Designing a minibinder against a bacterial maleylpyruvate isomerase family protein

How can a small protein hold on to a surface that mixes aromatic rings, loop backbone and charges of both signs? That is the problem posed by this site on a bacterial mycothiol-dependent maleylpyruvate isomerase metal-binding domain-containing protein.

Target sequence: MAEAQQIESLIAALDQSVKAGVAYFRGPGSHTTVTVGRWEARHVLCHLVWWHQVTAEGIESVNKGGAPYRIYASVDEMNARAAGRQAGLSIEQLAQRVEQHQASLAQAARACADPNATVLVMGDGSGRSVVQRLEAMTAHWNEHVKELQTLSAA

Starting minibinder, 81 residues: MSALAKAIELARAQLSKENANDELKNPGLRRYFEDLFEEMSEEELREQYAVVEELKRKHGPRAAELADWILEKLAELLAQS

Computed backbone of the complex, before any changes:
Amino acid sequence: MAEAQQIESLIAALDQSVKAGVAYFRGPGSHTTVTVGRWEARHVLCHLVWWHQVTAEGIESVNKGGAPYRIYASVDEMNARAAGRQAGLSIEQLAQRVEQHQASLAQAARACADPNATVLVMGDGSGRSVVQRLEAMTAHWNEHVKELQTLSAA
Amino acid sequence: MSALAKAIELARAQLSKENANDELKNPGLRRYFEDLFEEMSEEELREQYAVVEELKRKHGPRAAELADWILEKLAELLAQS
């Protein structure tokens, strides 16, 4: 049906963005000192690992009849804490984590009964659906990797 | 604000709720506590433990399940130190 085809298309887009982004981080991104705002390349990957994890966990929870994943702090605080917790991990370890979380996220998204149900609640109380998370994460990967690649070429 | 200060603030807010025990269904709450505890020293974990014990006594059975979950996680980390 149209909804199942929509979800598969969104998963495929995110898969492609993750593959391209991971290739960047394993290759040129493994040696760069270029920053996005105040974030070094590895910190961007730490953020992405964490957001994949929480999105997968939120979808999995709702699939089992549980509550959405609720965020209790600002995005900036959550990103900073994620970078701190992962400070000891290599780029390869981070890449493997995000690939694993993306696989879990894709599996959970395919299993969801209602792709428009809330699976993540942000610090301001606003909700995010499976569809919204797939779109946002694809955009996040594309924007951050493109920005890092552009700054490296300059 | 330190991870200990955030964990104390979160515990006070969550354990005072009328539906405190139902918050155990929230994976984000559980994960946030775990993440904060990971940043804390042994001494800070012990301080958090004492605060949560007091909050458990204060709020009684409707908060006891959530309080016990928090205490179990703290005890697990303290046993590893």
């Amino acid at each position: 049906m149209a909804e199942a085809q929509q979800i598969e298309s969104l998963i495929a887009a995110l898969d492609q963005s993750v593959k391209a982004g991971v290739a960047y981080f394993r290759g040129p991104g493994s040696h760069t000192t270029v920053t996005v705002g105040r974030w070094e390349a590895r910190h961007v990957l730490c953020h992405l690992v964490w957001w994949h994890q929480v999105t997968a966990e939120g979808i999995e929870s709702v699939n089992k009849g549980g509550a959405p994943y609720r965020i209790y702090a600002s995005v900036d605080e959550m990103n900073a804490r994620a970078a701190g917790r992962q400070a000891g991990l290599s780029i390869e370890q981070l890449a493997q984590r995000v690939e694993q979380h993306q696989a879990s996220l894709a599996q959970a998204a395919r299993a969801c009964a209602d792709p428009n149900a809330t699976v993540l609640v942000m610090g301001d109380g606003s909700g995010r659906s499976v569809v919204q998370r797939l779109e946002a994460m694809t955009a996040h990967w594309n924007e951050h990797v493109k920005e890092l690649q552009t700054l490296s070429a300059a | 604000m330190s991870a200990l200060a955030k964990a104390i603030e979160l515990a006070r807010a969550q354990l005072s709720k009328e539906n405190a025990n139902d918050e155990l269904k929230n994976p984000g709450l559980r994960r946030y506590f775990e993440d904060l505890f990971e940043e804390m020293s042994e001494e800070e974990l012990r301080e958090q433990y004492a605060v949560v014990e007091e909050l458990k006594r204060k709020h009684g059975p409707r908060a006891a399940e959530l309080a016990d979950w928090i205490l179990e996680k703290l005890a697990e980390l303290l046993a590893q130190s």

The target presents Pro68, Tyr69, Arg70 and Tyr72 on a loop, and Glu57, Glu77, Met78, Arg81 and Arg85 on helices. The binder meets them with its third helix, the loop before it and part of its first helix. All structures here are computed, and each outcome reflects a prediction of interface quality, with nothing measured. Every candidate is made from, and compared with, the best design so far, called the working design.

1. Q: What happens when L10Y and L36Y put tyrosines on the binder's first and third helices? A: The modelled interaction gets weaker. Leu36 rests against target Arg81, and Tyr36 adds packing with target Tyr72 and a hydrogen bond to Glu77. However, binder positions 10 and 29 lose their hold on Tyr72, and binder Tyr32 loses its own bond to Glu77. The new contacts seem to cost more useful ones.

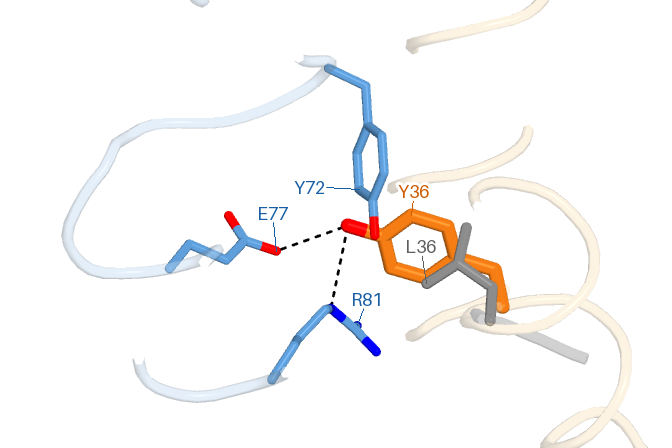
L36Y is shown with the old side chain gray, the new one orange, and target Tyr72, Glu77 and Arg81 blue. Dashes in these pictures mark polar contacts in a single prediction; some don't hold up in repeat predictions, and the text doesn't count them.

2. Q: How do two arginines in the third helix, Y32R and E38R, fare? A: They make the modelled interaction much weaker. Binder Tyr32 lies against target Tyr72 and Met78 and hydrogen-bonds to Glu77, while Glu38 only grazes target Arg85. The candidate cannot be placed reliably, but losing a ring and adding positive charge near the target's arginines are both plausible costs.

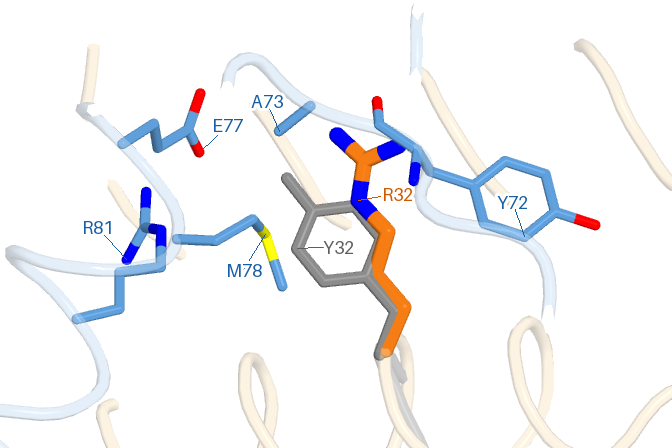
Y32R is laid onto the earlier design's pose beside target Tyr72, Glu77, Met78 and Arg81.

3. Q: What about G28Q and L29V, early in the third helix? A: The predicted interaction weakens sharply, and the binding geometry becomes uncertain. Binder Gly28 skims target Tyr69, Arg70 and Tyr72, so a glutamine may crowd that loop. Valine, shorter than leucine and less suited to a helix, may also lose Leu29's contact with target Tyr72.

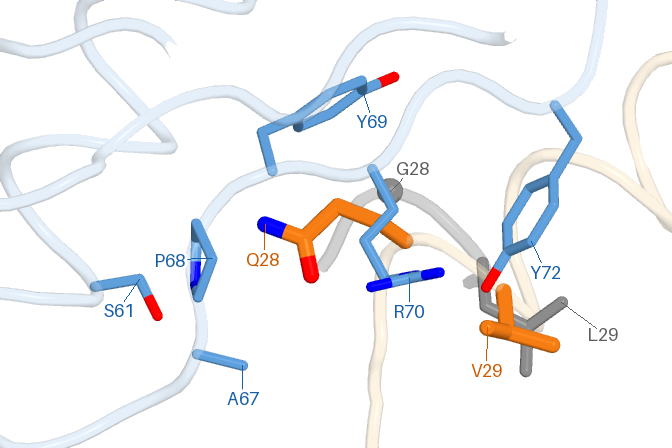
G28Q and L29V appear with target Pro68, Tyr69, Arg70 and Tyr72.

4. Q: Suppose G28S is paired with K6D in the first helix? A: The modelled interaction is far weaker. No dependable complex emerges to explain it. Aspartate would replace binder Lys6's salt bridge to target Glu77 with a like charge, so this candidate cannot tell us whether serine alone fits at position 28.

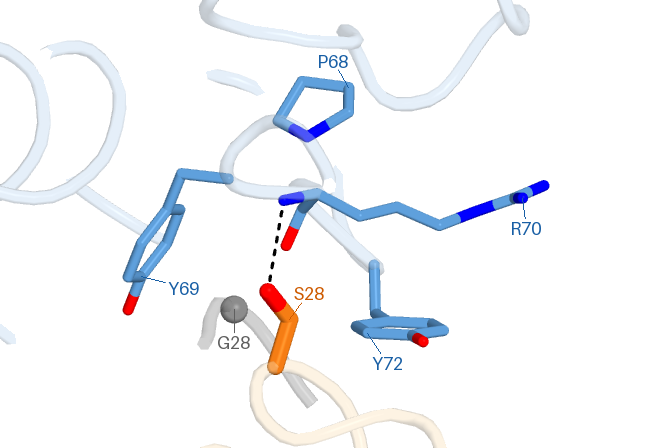
G28S is drawn beside target Pro68, Tyr69, Arg70 and Tyr72.

5. Q: What follows when L29F and F33L exchange a leucine and a phenylalanine within the third helix? A: The modelled interaction gets stronger. Phe29 meets target Tyr72 as Leu29 does, and position 33 has no lasting target contact in either form. Elsewhere, binder Glu23 gains a hydrogen bond to Tyr72, and binder Tyr32 settles against target Arg81. The helix may sit differently, though neither substitution can be credited alone. Both enter the working design.

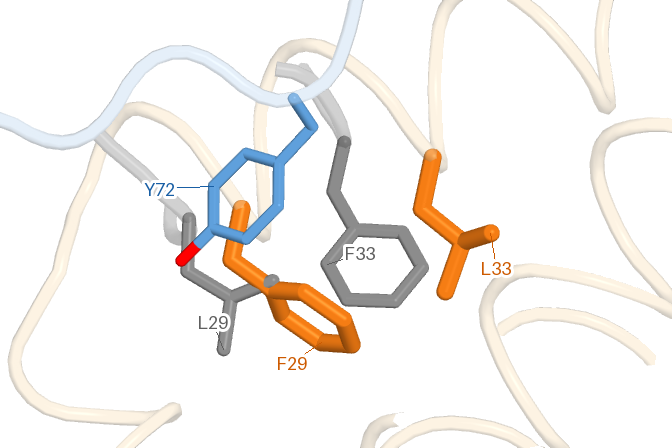
L29F and F33L are shown with target Tyr72.

6. Q: What is the effect of trimming two side chains with L10V and Y32F? A: A weaker modelled interaction results. Val10 still reaches target Tyr72. Phe32 keeps its packing with target Tyr72, Ala73 and Met78, but loses contact with Glu77 and Arg81, including the hydrogen bond to Glu77. This suggests that the tyrosine hydroxyl is useful, although the valine may share responsibility.

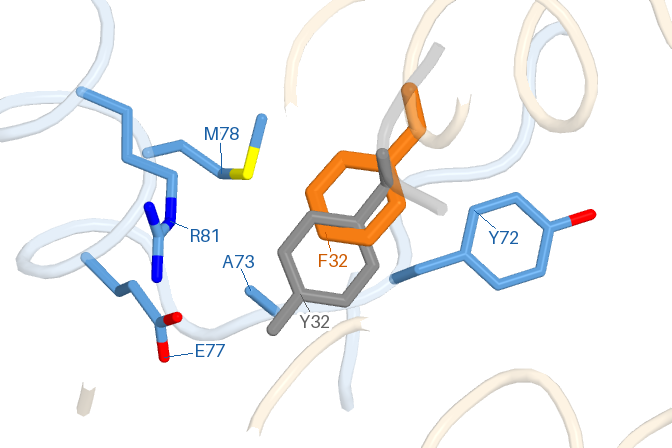
Y32F appears among target Tyr72, Ala73, Glu77, Met78 and Arg81.

7. Q: Do L15T in the first helix and S41N in a loop change anything? A: Yes, the predicted interaction becomes much weaker, with no trustworthy placement of the binder. Neither original residue touches the target steadily, so the contacts do not explain this. A disturbance of the binder's own fold is one possibility.

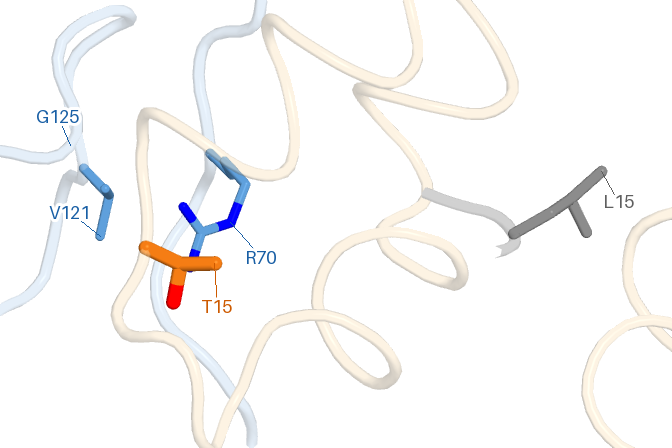
L15T is overlaid on the earlier design's pose with target Arg70, Val121 and Gly125.

8. Q: How does the site respond to two large rings, L10W and G28F? A: The modelled interaction weakens greatly. Binder Leu10 leans on target Tyr72, and Gly28 lies close to the same target loop. Extra bulk at either position could obstruct the fit, but the candidate's position is too uncertain to show how.

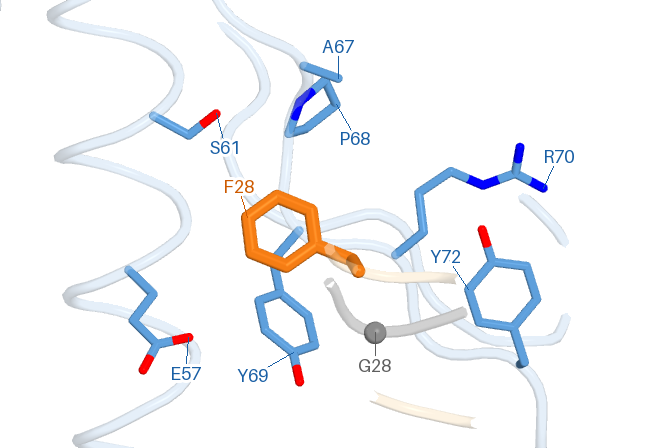
G28F is shown near target Glu57, Ser61, Pro68, Tyr69 and Tyr72.

9. Q: What comes of K6H together with N26D, in the loop before the third helix? A: The result is a far weaker modelled interaction and an unreliable complex. Binder Asn26 hydrogen-bonds to target Tyr72 and the backbone of Arg70, and aspartate lacks its ability to donate such bonds. Histidine, mostly uncharged, would probably also forfeit Lys6's salt bridge to target Glu77.

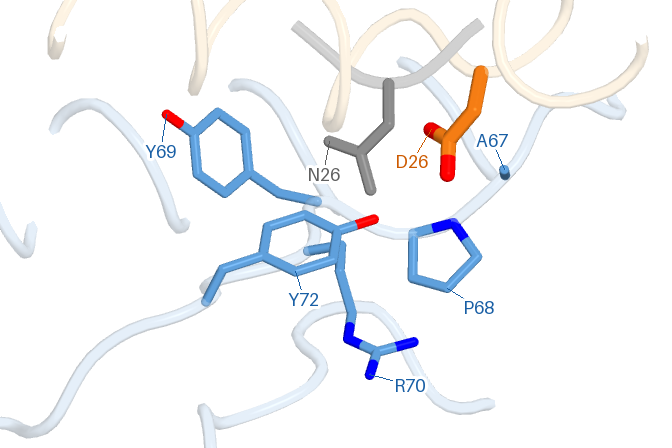
N26D is drawn with the target loop from Ala67 to Arg70, and Tyr72.

10. Q: And if G28F comes with the charge reversal K6E? A: The predicted interaction is much weaker. Glu6 forms a salt bridge with target Arg81 but sits near the negative Glu77, the former partner of Lys6. Phe28 finds packing with target Glu57, Ser61, Pro68 and Tyr69, yet binder Pro27 leaves Tyr69 and binder Tyr32 loses its bond to Glu77. The added contacts apparently do not repay the disruption.

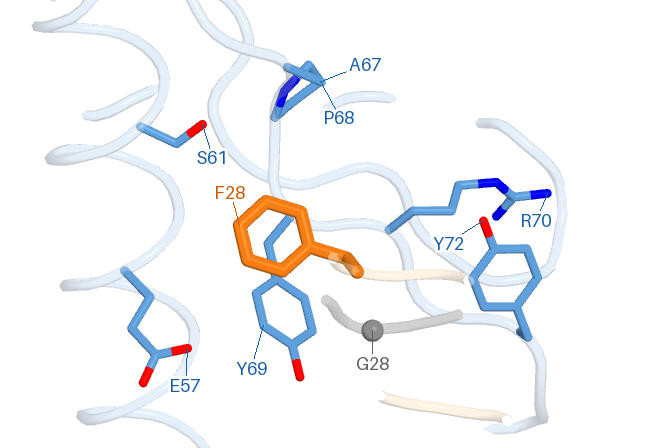
G28F appears with target Glu57, Ser61, Pro68 and Tyr69.

11. Q: Where do Y32K and D35E, both in the third helix, lead? A: They weaken the modelled interaction severely and leave the arrangement of the complex in doubt. Glutamate preserves the charge that binder Asp35 offers to target Arg85, though with a longer reach. Lysine is the likelier cause, since a flexible chain can hardly reproduce Tyr32's broad contact with target Tyr72, Ala73, Glu77, Met78 and Arg81.

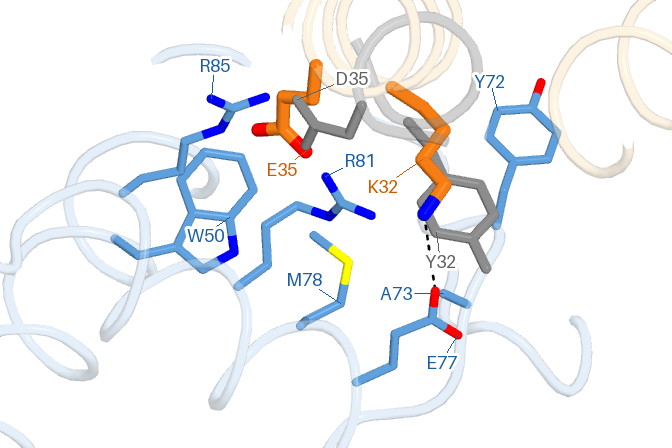
Y32K and D35E are shown with target Tyr72, Glu77, Met78, Arg81 and Arg85.

12. Q: What do N26S in the loop and E39Y in the third helix do? A: The modelled interaction grows weaker. Ser26 bonds to the backbone of target Pro68 but gives up Asn26's bonds to Arg70 and Tyr72. Tyr39 merely brushes target Arg85, whereas Glu39 forms a salt bridge with Arg81. Either loss could account for the decline.

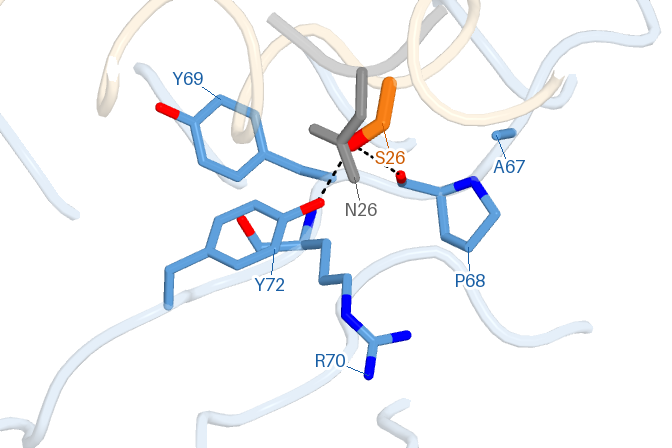
N26S is drawn beside target Pro68, Arg70 and Tyr72.

13. Q: How does a candidate with E23D in the second helix and L36F in the third compare? A: Its predicted interaction is far weaker, and its placement is unsure. Binder Glu23 both touches and hydrogen-bonds to target Tyr72, which the shorter aspartate may not reach. Leu36 has only marginal contact with target Arg81, and a ring there might disturb its neighbours.

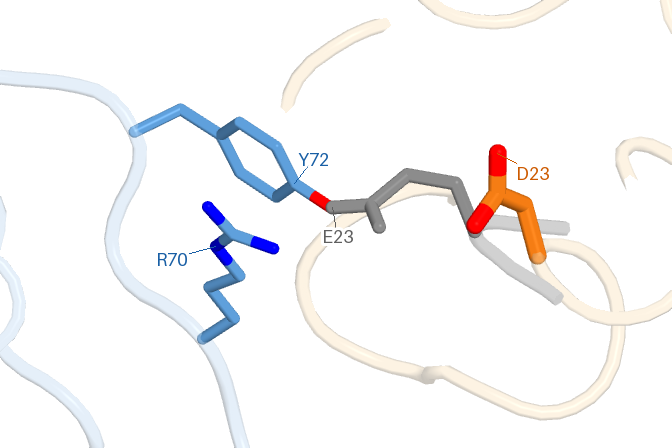
E23D appears with target Arg70 and Tyr72.

14. Q: What if arginines are introduced through K6R and E39R? A: The modelled interaction gets much weaker. With no credible complex to inspect, charge is the best clue. Arg6 remains positive and could still pair with target Glu77, but Arg39 would turn the attraction to target Arg81 into repulsion.

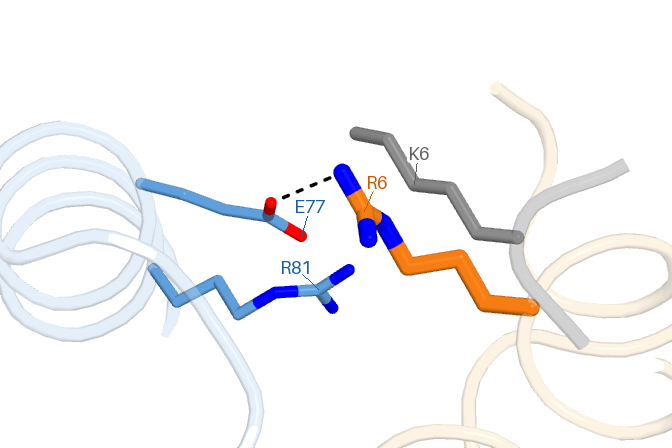
K6R is shown near target Glu77 and Arg81.

15. Q: What is the outcome of two hydrophobic exchanges, F29V and L36M? A: A large weakening of the predicted interaction follows, without a well-defined binding mode. Binder Phe29 lies against target Tyr72, while Leu36 hardly meets target Arg81. Both candidates with Val29 fare badly, which suggests that a short, branched side chain is unsuitable, although each carries another substitution.

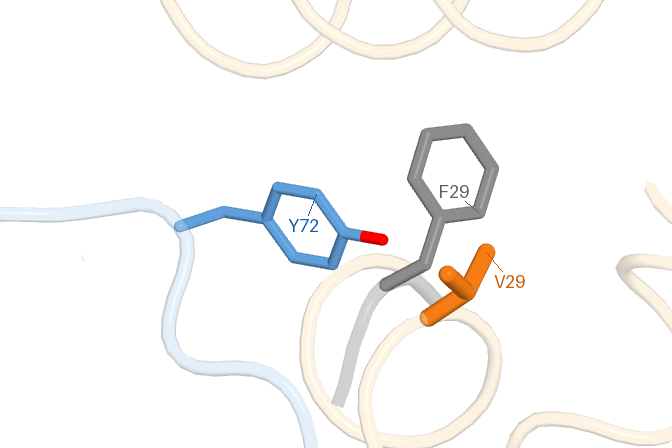
F29V is drawn with target Tyr72.

16. Q: What happens when F29L restores the leucine, alongside Q14A in the first helix? A: The modelled interaction stays about the same. Leu29 still contacts target Tyr72, and Ala14 gives up only a faint touch on that ring. Binder Glu23 loses its bond to Tyr72, while binder Lys25 gains a backbone bond with target Ala67. Position 29 therefore seems not to require a ring. The working design is unchanged.

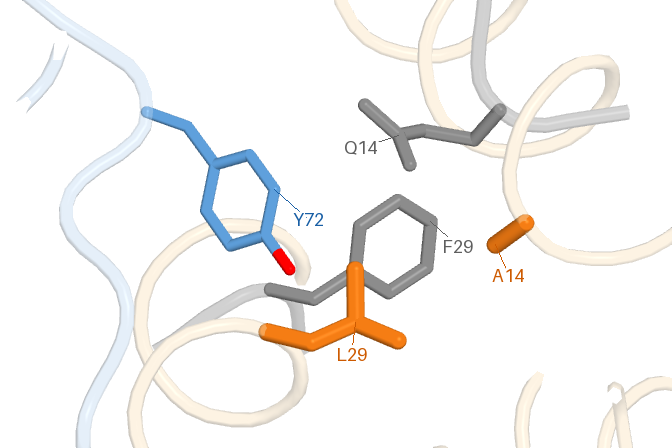
F29L and Q14A appear beside target Tyr72.

17. Q: How do E23F and G28N affect the design? A: They leave the modelled interaction far weaker and the complex poorly determined. Phenylalanine cannot make binder Glu23's hydrogen bond to target Tyr72, and asparagine adds bulk where Gly28 approaches the target loop. Either could be responsible.

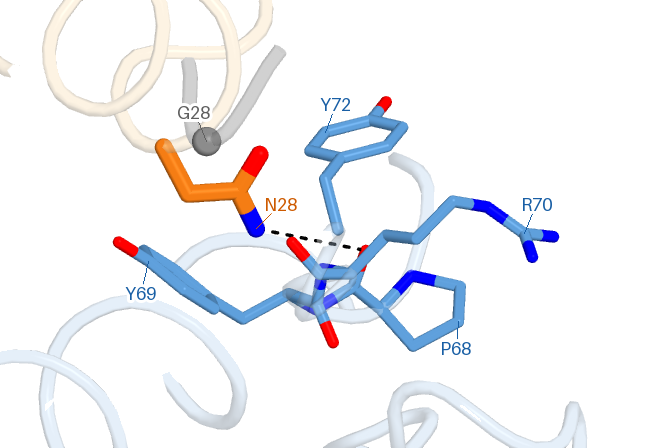
G28N is shown with target Pro68, Tyr69, Arg70 and Tyr72.

18. Q: What about S16G in the first helix with N26Q in the loop? A: The modelled interaction becomes much stronger. Gln26 gives up Asn26's bond to target Tyr72, but hydrogen-bonds to the backbones of both Pro68 and Arg70 and lies against Arg70. Position 16 makes no steady target contact before or after. A longer amide plausibly spans the target loop better than asparagine, aspartate or serine, though an indirect effect of Gly16 cannot be excluded. Both substitutions are kept.

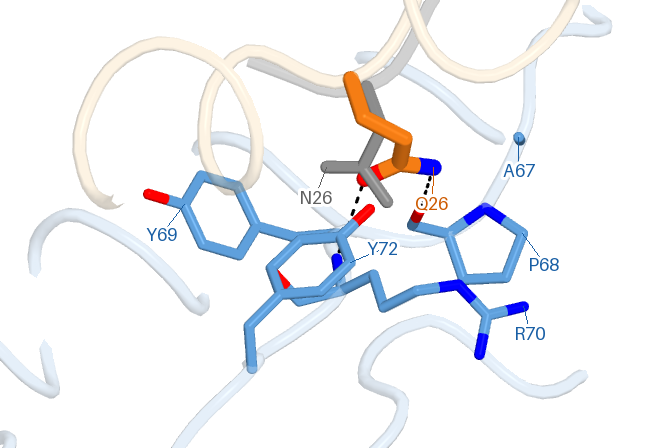
N26Q is drawn with target Pro68, Tyr69, Arg70 and Tyr72.

Candidate 18 is the best design overall. It carries S16G, N26Q, L29F and F33L, its complex is predicted with confidence, and its modelled interaction is much stronger than that of the starting design.

Final sequence: MSALAKAIELARAQLGKENANDELKQPGFRRYLEDLFEEMSEEELREQYAVVEELKRKHGPRAAELADWILEKLAELLAQS

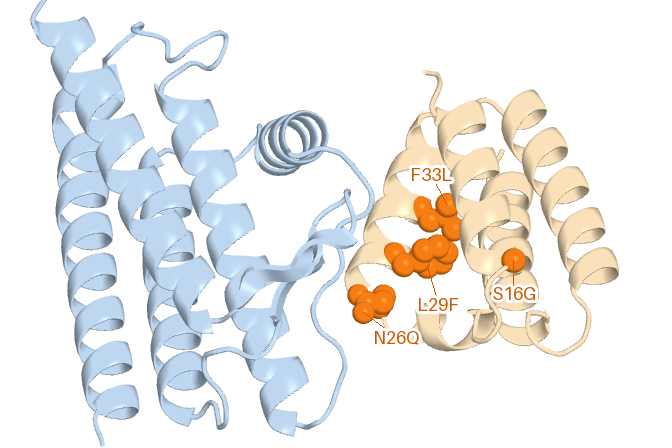
The whole final complex shows the target in pale blue and the binder in pale orange, with side chains that differ from the start as orange spheres.

So what does this target want from a binder? Because the substitutions come in pairs, each preference is an inference. Along the target loop, the predictions favor a glutamine at binder position 26 to reach the backbone of Pro68 and Arg70, followed by Pro27 against target Tyr69 and a glycine at 28. Around target Tyr72, they favor binder Leu10, Glu23 and either phenylalanine or leucine at 29. Binder Tyr32 links the target's loop and helix, offering a ring to Tyr72 and Met78 and a hydroxyl to Glu77. Complementary charges surround this core, with binder Lys6, Glu23, Arg31, Asp35 and Glu39 facing target Glu77, Arg70, Glu57, Arg85 and Arg81, respectively.

The predictions disfavor candidates that add a side chain at binder position 28, put valine at 29, replace Tyr32 or reverse the charge at 6 or 39. They also caution against adding large rings whose new contacts displace existing ones, and against assuming that residues outside the interface are free to change.